# Fitting a nanobody to a BRCT domain

A surface that mixes nonpolar side chains with lysines and glutamates poses a chemical problem: a binder must cover the oily groups while leaving the charges access to water or a polar partner. The BRCT domain of DNA ligase from *Campylobacter hominis* presents such a site.

Target sequence: ISQNVFTKKTVVITGTLSISRDEMKEKLIKMGANVTNSVSKKTDFVLFGKDAGSKLEKAKMLGVKAISEDEFKEML

Starting nanobody: EVQLVESGGGLVQPGRSLTLSCAASGFISGIVQRGWYRQAPGKQRELVAAIARDITGYADSVKGRFTISRDNAKNSIYLQMNSLRPEDTALYYCAASKKLYGWQYWGQGTQVTVSS

Predicted complex (target, then binder):
Amino acid sequence: ISQNVFTKKTVVITGTLSISRDEMKEKLIKMGANVTNSVSKKTDFVLFGKDAGSKLEKAKMLGVKAISEDEFKEML
Amino acid sequence: EVQLVESGGGLVQPGRSLTLSCAASGFISGIVQRGWYRQAPGKQRELVAAIARDITGYADSVKGRFTISRDNAKNSIYLQMNSLRPEDTALYYCAASKKLYGWQYWGQGTQVTVSS
Repeated sequence: ISQNVFTKKTVVITGTLSISRDEMKEKLIKMGANVTNSVSKKTDFVLFGKDAGSKLEKAKMLGVKAISEDEFKEML
Repeated sequence: EVQLVESGGGLVQPGRSLTLSCAASGFISGIVQRGWYRQAPGKQRELVAAIARDITGYADSVKGRFTISRDNAKNSIYLQMNSLRPEDTALYYCAASKKLYGWQYWGQGTQVTVSS
């Protein structure tokens, strides 16, 4: 309901999370975020779990910020 | 209890700049986001800028003109407001929360008036 730092942010999820991807996607959507499948210059950050792959590497190459699942949970 | 104190408001001419400050004190451990809201007369309060860790967010109306920043040593956040317009006239509130869902703590507000 209330806006927050993630409102209108474009987010890509990668790697293995402690919860299902759909559950994490629901959390982000409730915060007003837009969850997409591909990293681009329009991506505001990547949320990554264990064994994150090429999407995390692409984020580094594009200068897109990355937040671990653990860091995200500390905000909840 | 967390206390937030804003400063730096005032009367400025269009096109000029102004920096707002907000100091936090009290039991500030666990604050996960901080931000700036504004409320113009007759309008609903709106989020202007927010910061959590190294992520920042801005309302579309201020993007490119306003910058939020944080100084952890002073437990403070700032709002740098450039290229000010009459429609930026509002009471500006500092806000903070220990959760991303909602805003728990609020300052008293500092008035910004942009007029010729």

All structures and changes in binding described here come from computation, and none has been measured. Numbering runs sequentially along each chain rather than following an antibody scheme.

At the start, the nanobody's CDR2 loop lies against target V5, F6, F45 and I67, while CDR3 meets target F6, M31, M75 and L76. CDR1 also reaches target M75. Each variant carries one binder mutation and is compared with the parent sequence, the best design up to that point.

## 1. R53Y

Predicted affinity is essentially unchanged by R53Y in CDR2. The arginine rests against target E71 and M75 and forms a salt bridge with E74 on the same helix. Tyrosine keeps the packing but gives up the charge pair, which suggests that the bridge is dispensable. Arginine stays.

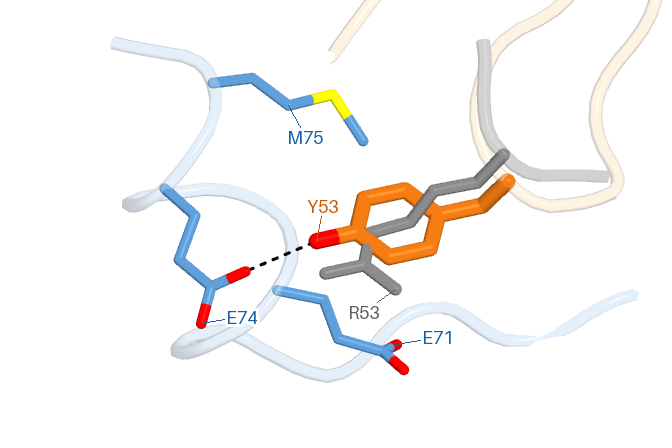
R53Y beside target E71, E74 and M75, with the old side chain gray, the new one orange and target residues blue. Here and below, any dashes link polar atoms that lie close in one sampled model; the text counts only contacts that most of the models share.

## 2. D54M

D54M, also in CDR2, comes out about level in the prediction. Aspartate lies against target K65, whereas methionine reaches that residue through a backbone hydrogen bond. The longer nonpolar side chain finds no new packing, which may be why it adds nothing, and it is not adopted.

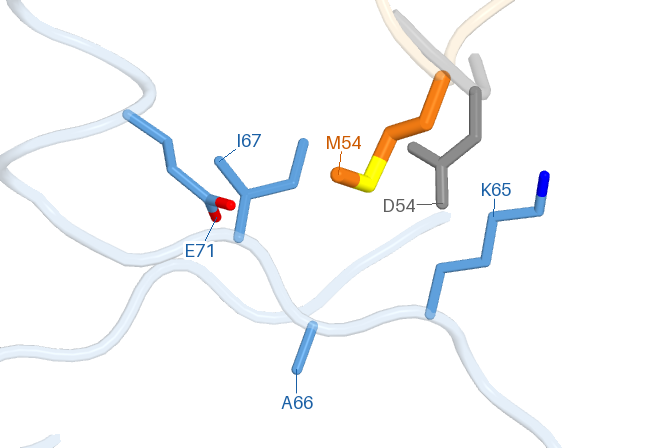
D54M near target K65, A66, I67 and E71.

## 3. I55F

With I55F in CDR2, predicted affinity rises. Isoleucine touches target V5, F6, F45 and I67; phenylalanine exchanges V5 for K65 and keeps the rest. Its flat ring plausibly fits this partly aromatic patch better. Binder Y101 also gains a hydrogen bond to the backbone of target K27. F55 enters the parent sequence.

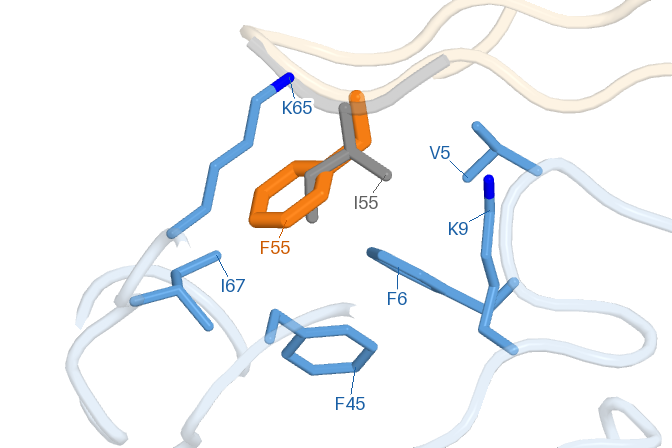
I55F among target V5, F6, F45, K65 and I67.

## 4. K99R

K99R in CDR3 makes no appreciable difference to predicted affinity. Lysine only grazes target M75 and L76, while arginine donates a hydrogen bond to the L76 backbone. Losses nearby may offset this, since binder Y101 leaves target K30 and binder G102 loses its bond to target S2. The parent keeps lysine.

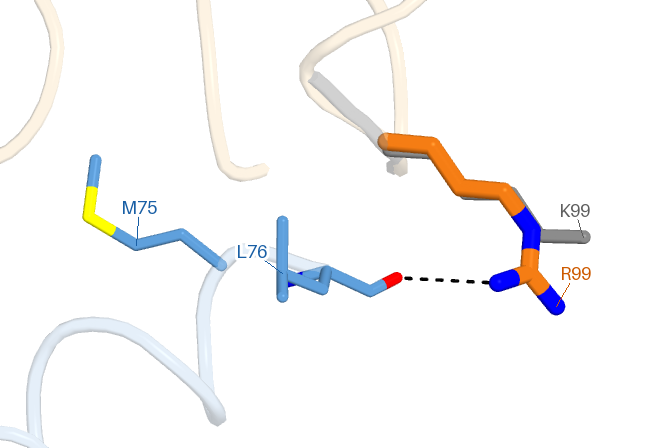
K99R beside target M75 and L76.

## 5. L100M

The modelled interface deteriorates with L100M in CDR3. Leucine nestles against target F6, M31 and M75, and its backbone bonds to that of M75. Methionine extends the packing to target N4 and L76, but that backbone bond disappears, as does the bond from binder Y101 to target K27. The branched leucine, which is retained, may seat the loop better than a flexible chain.

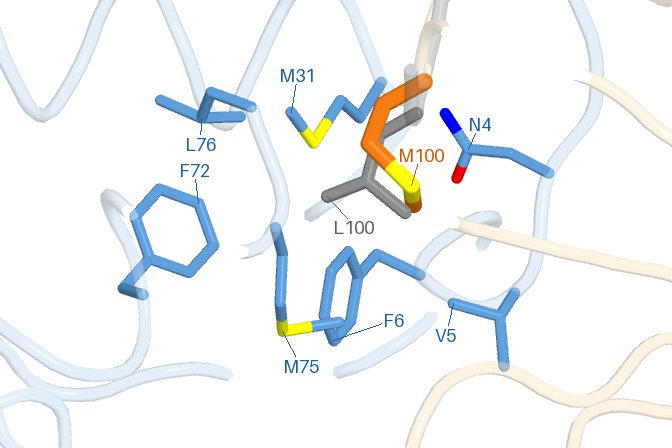
L100M among target N4, F6, M31, M75 and L76.

## 6. L100K

L100K brings a large predicted loss and is discarded. The variant cannot be placed reliably on the target, so its contacts are unknown. A likely cause is the cost of burying a charge where leucine meets the nonpolar target residues F6, M31 and M75.

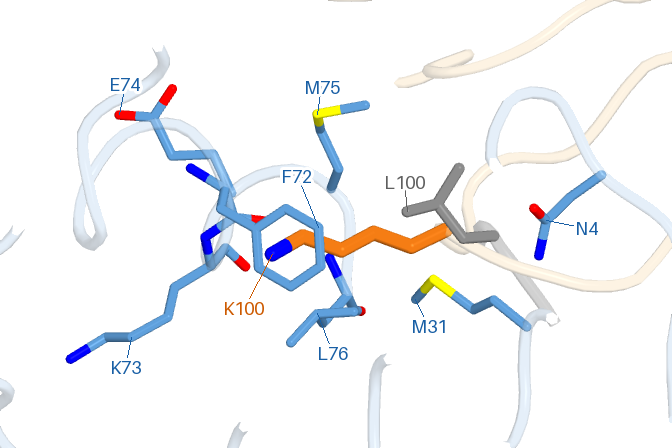
L100K laid onto the parent's pose, near target N4, M31, F72 and M75.

## 7. G57I

Predicted affinity falls sharply with G57I in CDR2. Glycine scarcely reaches target V5 and K9. Isoleucine does contact V5, but binder A50 loses its hold on that residue and binder L47 parts from target N4. The bulky, branched side chain seems to push its neighbours off the target loop, and it is rejected.

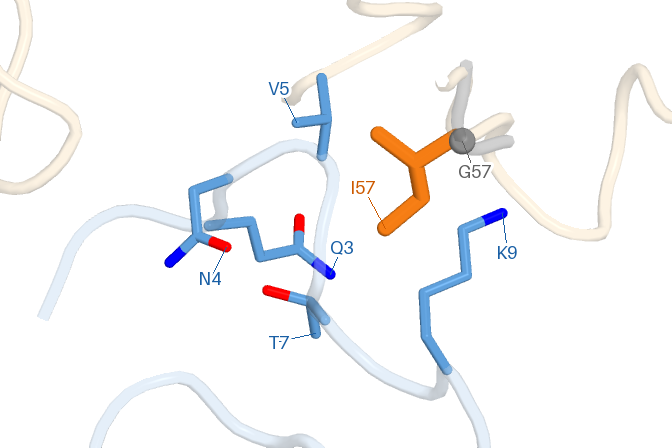
G57I facing target N4, V5, T7 and K9.

## 8. G57S

G57S comes out ahead in the prediction. Like isoleucine, serine turns a glancing approach to target V5 into direct packing, but it costs no surrounding contacts. The comparison suggests that there is room here for only a small side chain. S57 joins F55 in the parent sequence.

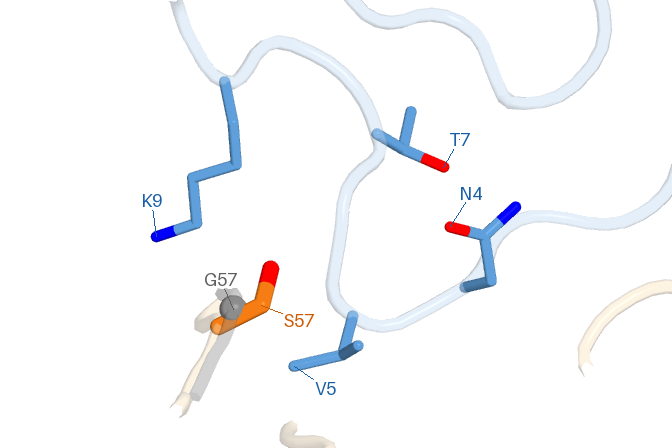
G57S facing target N4, V5, T7 and K9.

## 9. K99R

On the parent that now carries S57, K99R gives a predicted gain and is carried forward. The contacts do not explain it: lysine here lies against target L76, whereas arginine only skims M75 and L76. The same mutation was neutral in variant 4, so its effect may depend on the rest of the sequence.

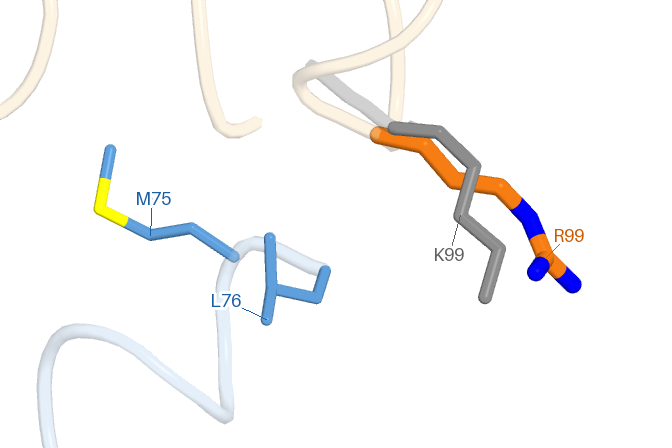
K99R next to target M75 and L76.

## 10. T56I

Predicted affinity holds steady with T56I in CDR2. Both residues form a hydrogen bond to target K9 through their own backbone. Because that bond needs no particular side chain, the threonine hydroxyl probably matters little. T56 remains.

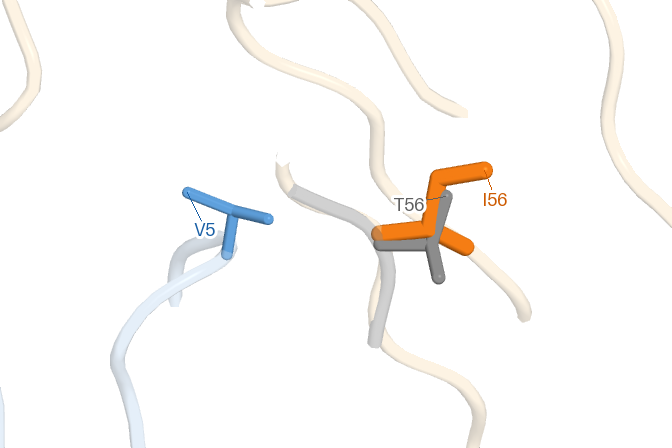
T56I near target V5.

## 11. V32F

V32F in CDR1 comes out far behind in the prediction. Valine touches only target M75, and phenylalanine reaches V5 and F6 as well. However, binder L100 loses its backbone bond to target N4. The ring may crowd a surface that CDR3 already occupies, so extra contact need not mean a better fit. Valine stays.

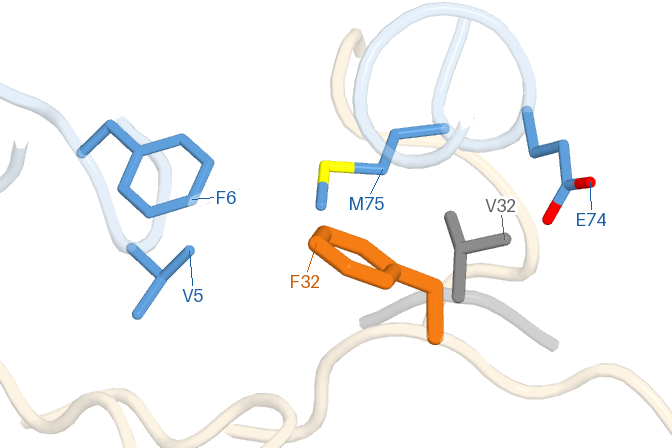
V32F beside target V5, F6 and M75.

## 12. V32Y

Predicted affinity is much lower with V32Y, which is also dropped. No dependable binding geometry emerges to compare with valine's contact on target M75. Taken with V32F, the result suggests that an aromatic ring is too large for this position.

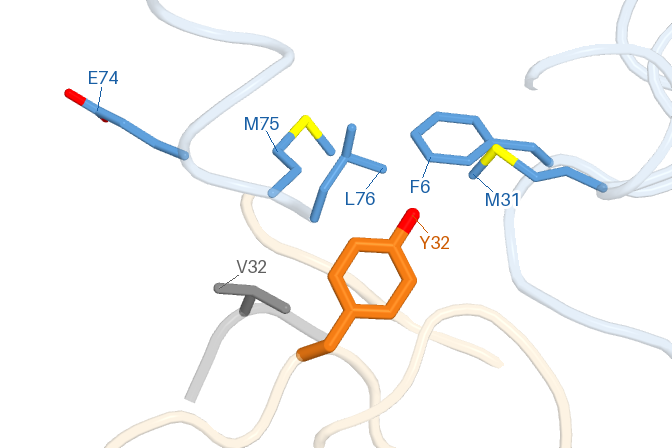
V32Y with target F6, M31, E74 and M75.

## 13. Y101H

Y101H in CDR3 produces a predicted loss. Tyrosine lies across target K30, M31 and L76 and bonds to the K27 backbone; histidine keeps only the M31 contact. The smaller ring, with no projecting hydroxyl, apparently cannot span the same distance. The parent retains tyrosine.

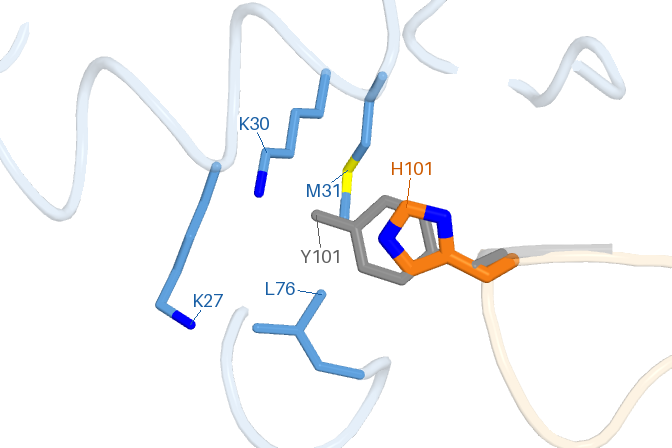
Y101H among target K27, K30, M31 and L76.

## 14. F55I

The reversion F55I makes predicted affinity fall steeply. Isoleucine regains target V5 but lets go of K65, and in CDR3, binder L100 and Y101 lose packing against target N4 and L76 respectively. Phenylalanine is kept, and its predicted advantage evidently persists alongside S57 and R99.

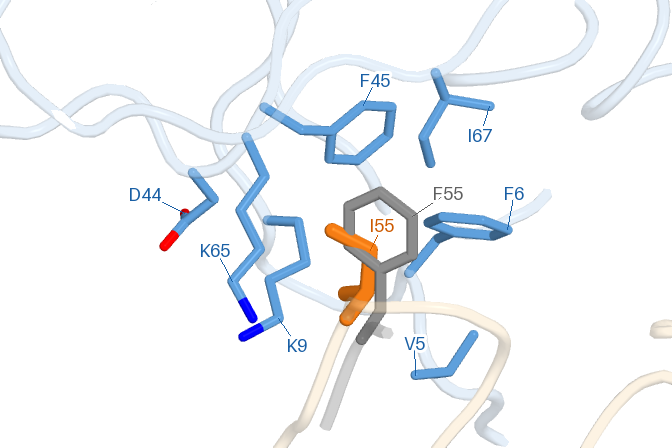
F55I among target V5, F6, F45, K65 and I67.

## 15. D54Y

With D54Y, the modelled interface deteriorates severely. The parent's aspartate bonds through its backbone to target K65, but the variant's placement is too uncertain for contacts to be assigned. Since methionine was tolerated earlier, the rigid bulk of the ring is a likelier cause than the missing charge. Aspartate stays.

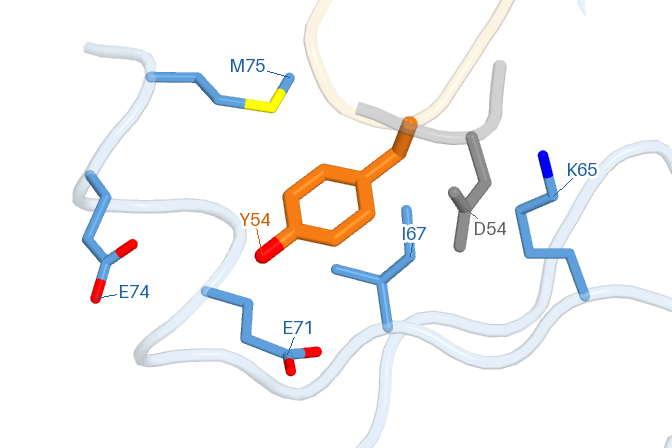
D54Y near target K65, I67, E71 and E74.

## 16. R53K

R53K leaves predicted affinity about where it was and is not adopted. Arginine touches target E71 and pairs with E74, while lysine settles against M75 instead. As with tyrosine, losing the salt bridge has little effect, perhaps because water competes well for these charges.

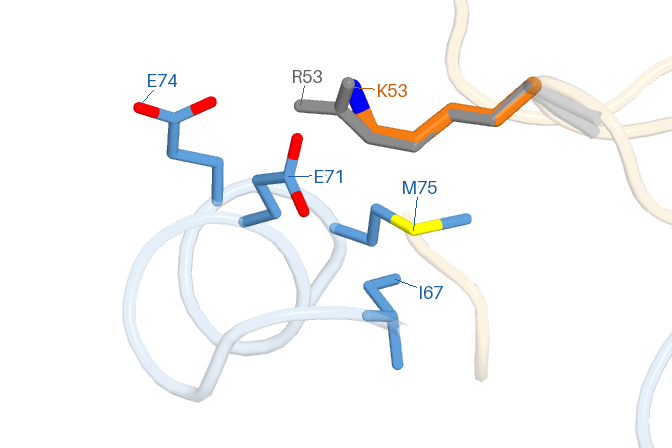
R53K beside target E71, E74 and M75.

## 17. V32K

Predicted affinity is lower with V32K. Lysine trades valine's packing against target M75 for a hydrogen bond to the E74 backbone, while binder L100 loses its backbone bonds to target N4 and M75. The new bond probably fails to repay the disturbance to CDR3, and valine remains.

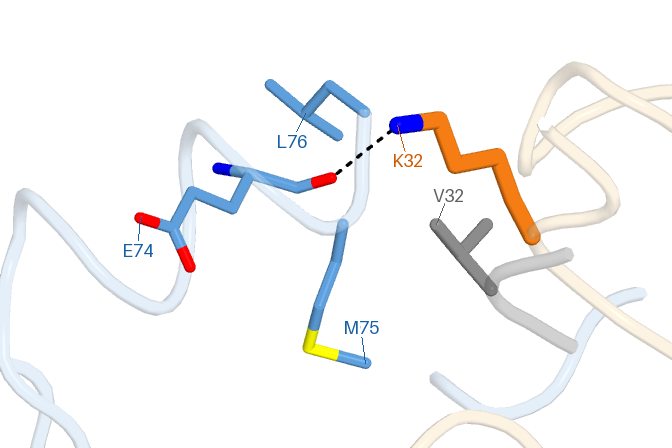
V32K near target E74, M75 and L76.

## 18. F55W

A large predicted loss follows F55W. Tryptophan keeps all of phenylalanine's partners and adds target V5, yet binder L100 and Y101 lose packing against target N4 and L76. The larger ring may alter how the whole nanobody sits. The mutation is set aside.

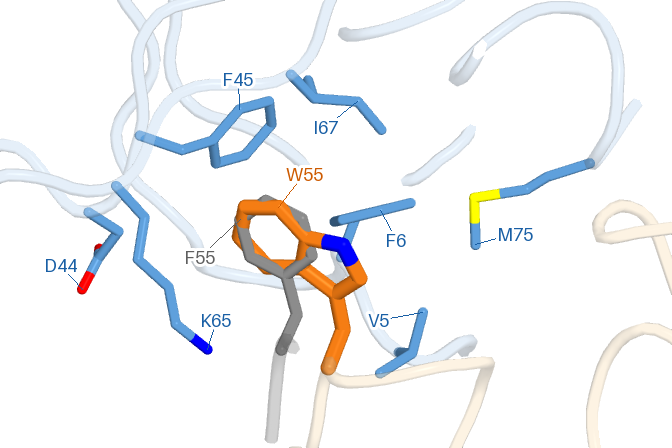
F55W among target V5, F6, F45, K65 and I67.

## 19. F55V

F55V falls far behind the parent in the prediction. Valine reaches only target V5 and F6, abandoning F45, K65 and I67, and CDR3 loses hydrogen bonds to target M75 and K27. It appears too short to cover the patch. With smaller and larger replacements both faring poorly, shape seems to matter beyond hydrophobicity alone, and F55 stays.

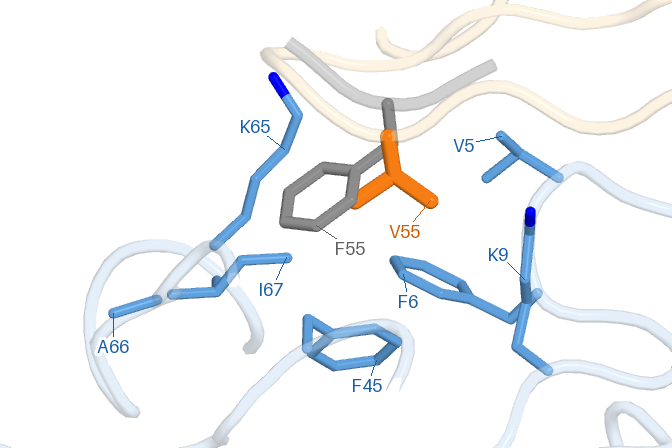
F55V among target V5, F6, F45, K65 and I67.

## The resulting design

The best design overall combines I55F, G57S and K99R. Its predicted affinity is much higher than that of the starting nanobody, and its interface is modelled with moderate confidence.

Final sequence: EVQLVESGGGLVQPGRSLTLSCAASGFISGIVQRGWYRQAPGKQRELVAAIARDFTSYADSVKGRFTISRDNAKNSIYLQMNSLRPEDTALYYCAASKRLYGWQYWGQGTQVTVSS

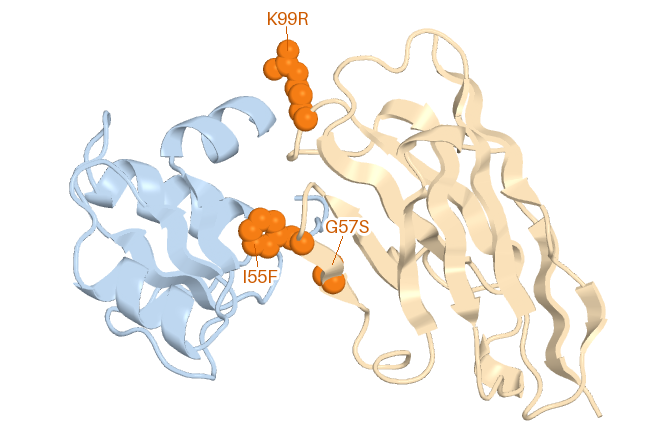
The whole complex, with the target pale blue, the binder pale orange and the side chains changed by I55F, G57S and K99R as orange spheres.

## What this target wants from a binder

The predictions favor closely fitted nonpolar side chains in both CDR2 and CDR3. Binder position 55 does best with phenylalanine against target F6, F45, K65 and I67. Binder position 100 prefers leucine, which in the final model meets target N4, F6, M31, F72 and M75 and is braced by backbone hydrogen bonds. Beside it, binder Y101 supplies both a ring for packing and a hydroxyl that reaches the target K27 backbone.

Around these anchors, the predictions favor small residues, with valine at binder position 32 and serine at 57. Arginine at 99 helps once S57 is present, for no evident structural reason, while positions 53 and 56 accept the replacements tried. The changes to avoid are lysine at 32 or 100, aromatic rings at 32 or 54, branched bulk at 57, and reshaping of the anchors, even when a replacement touches more of the target.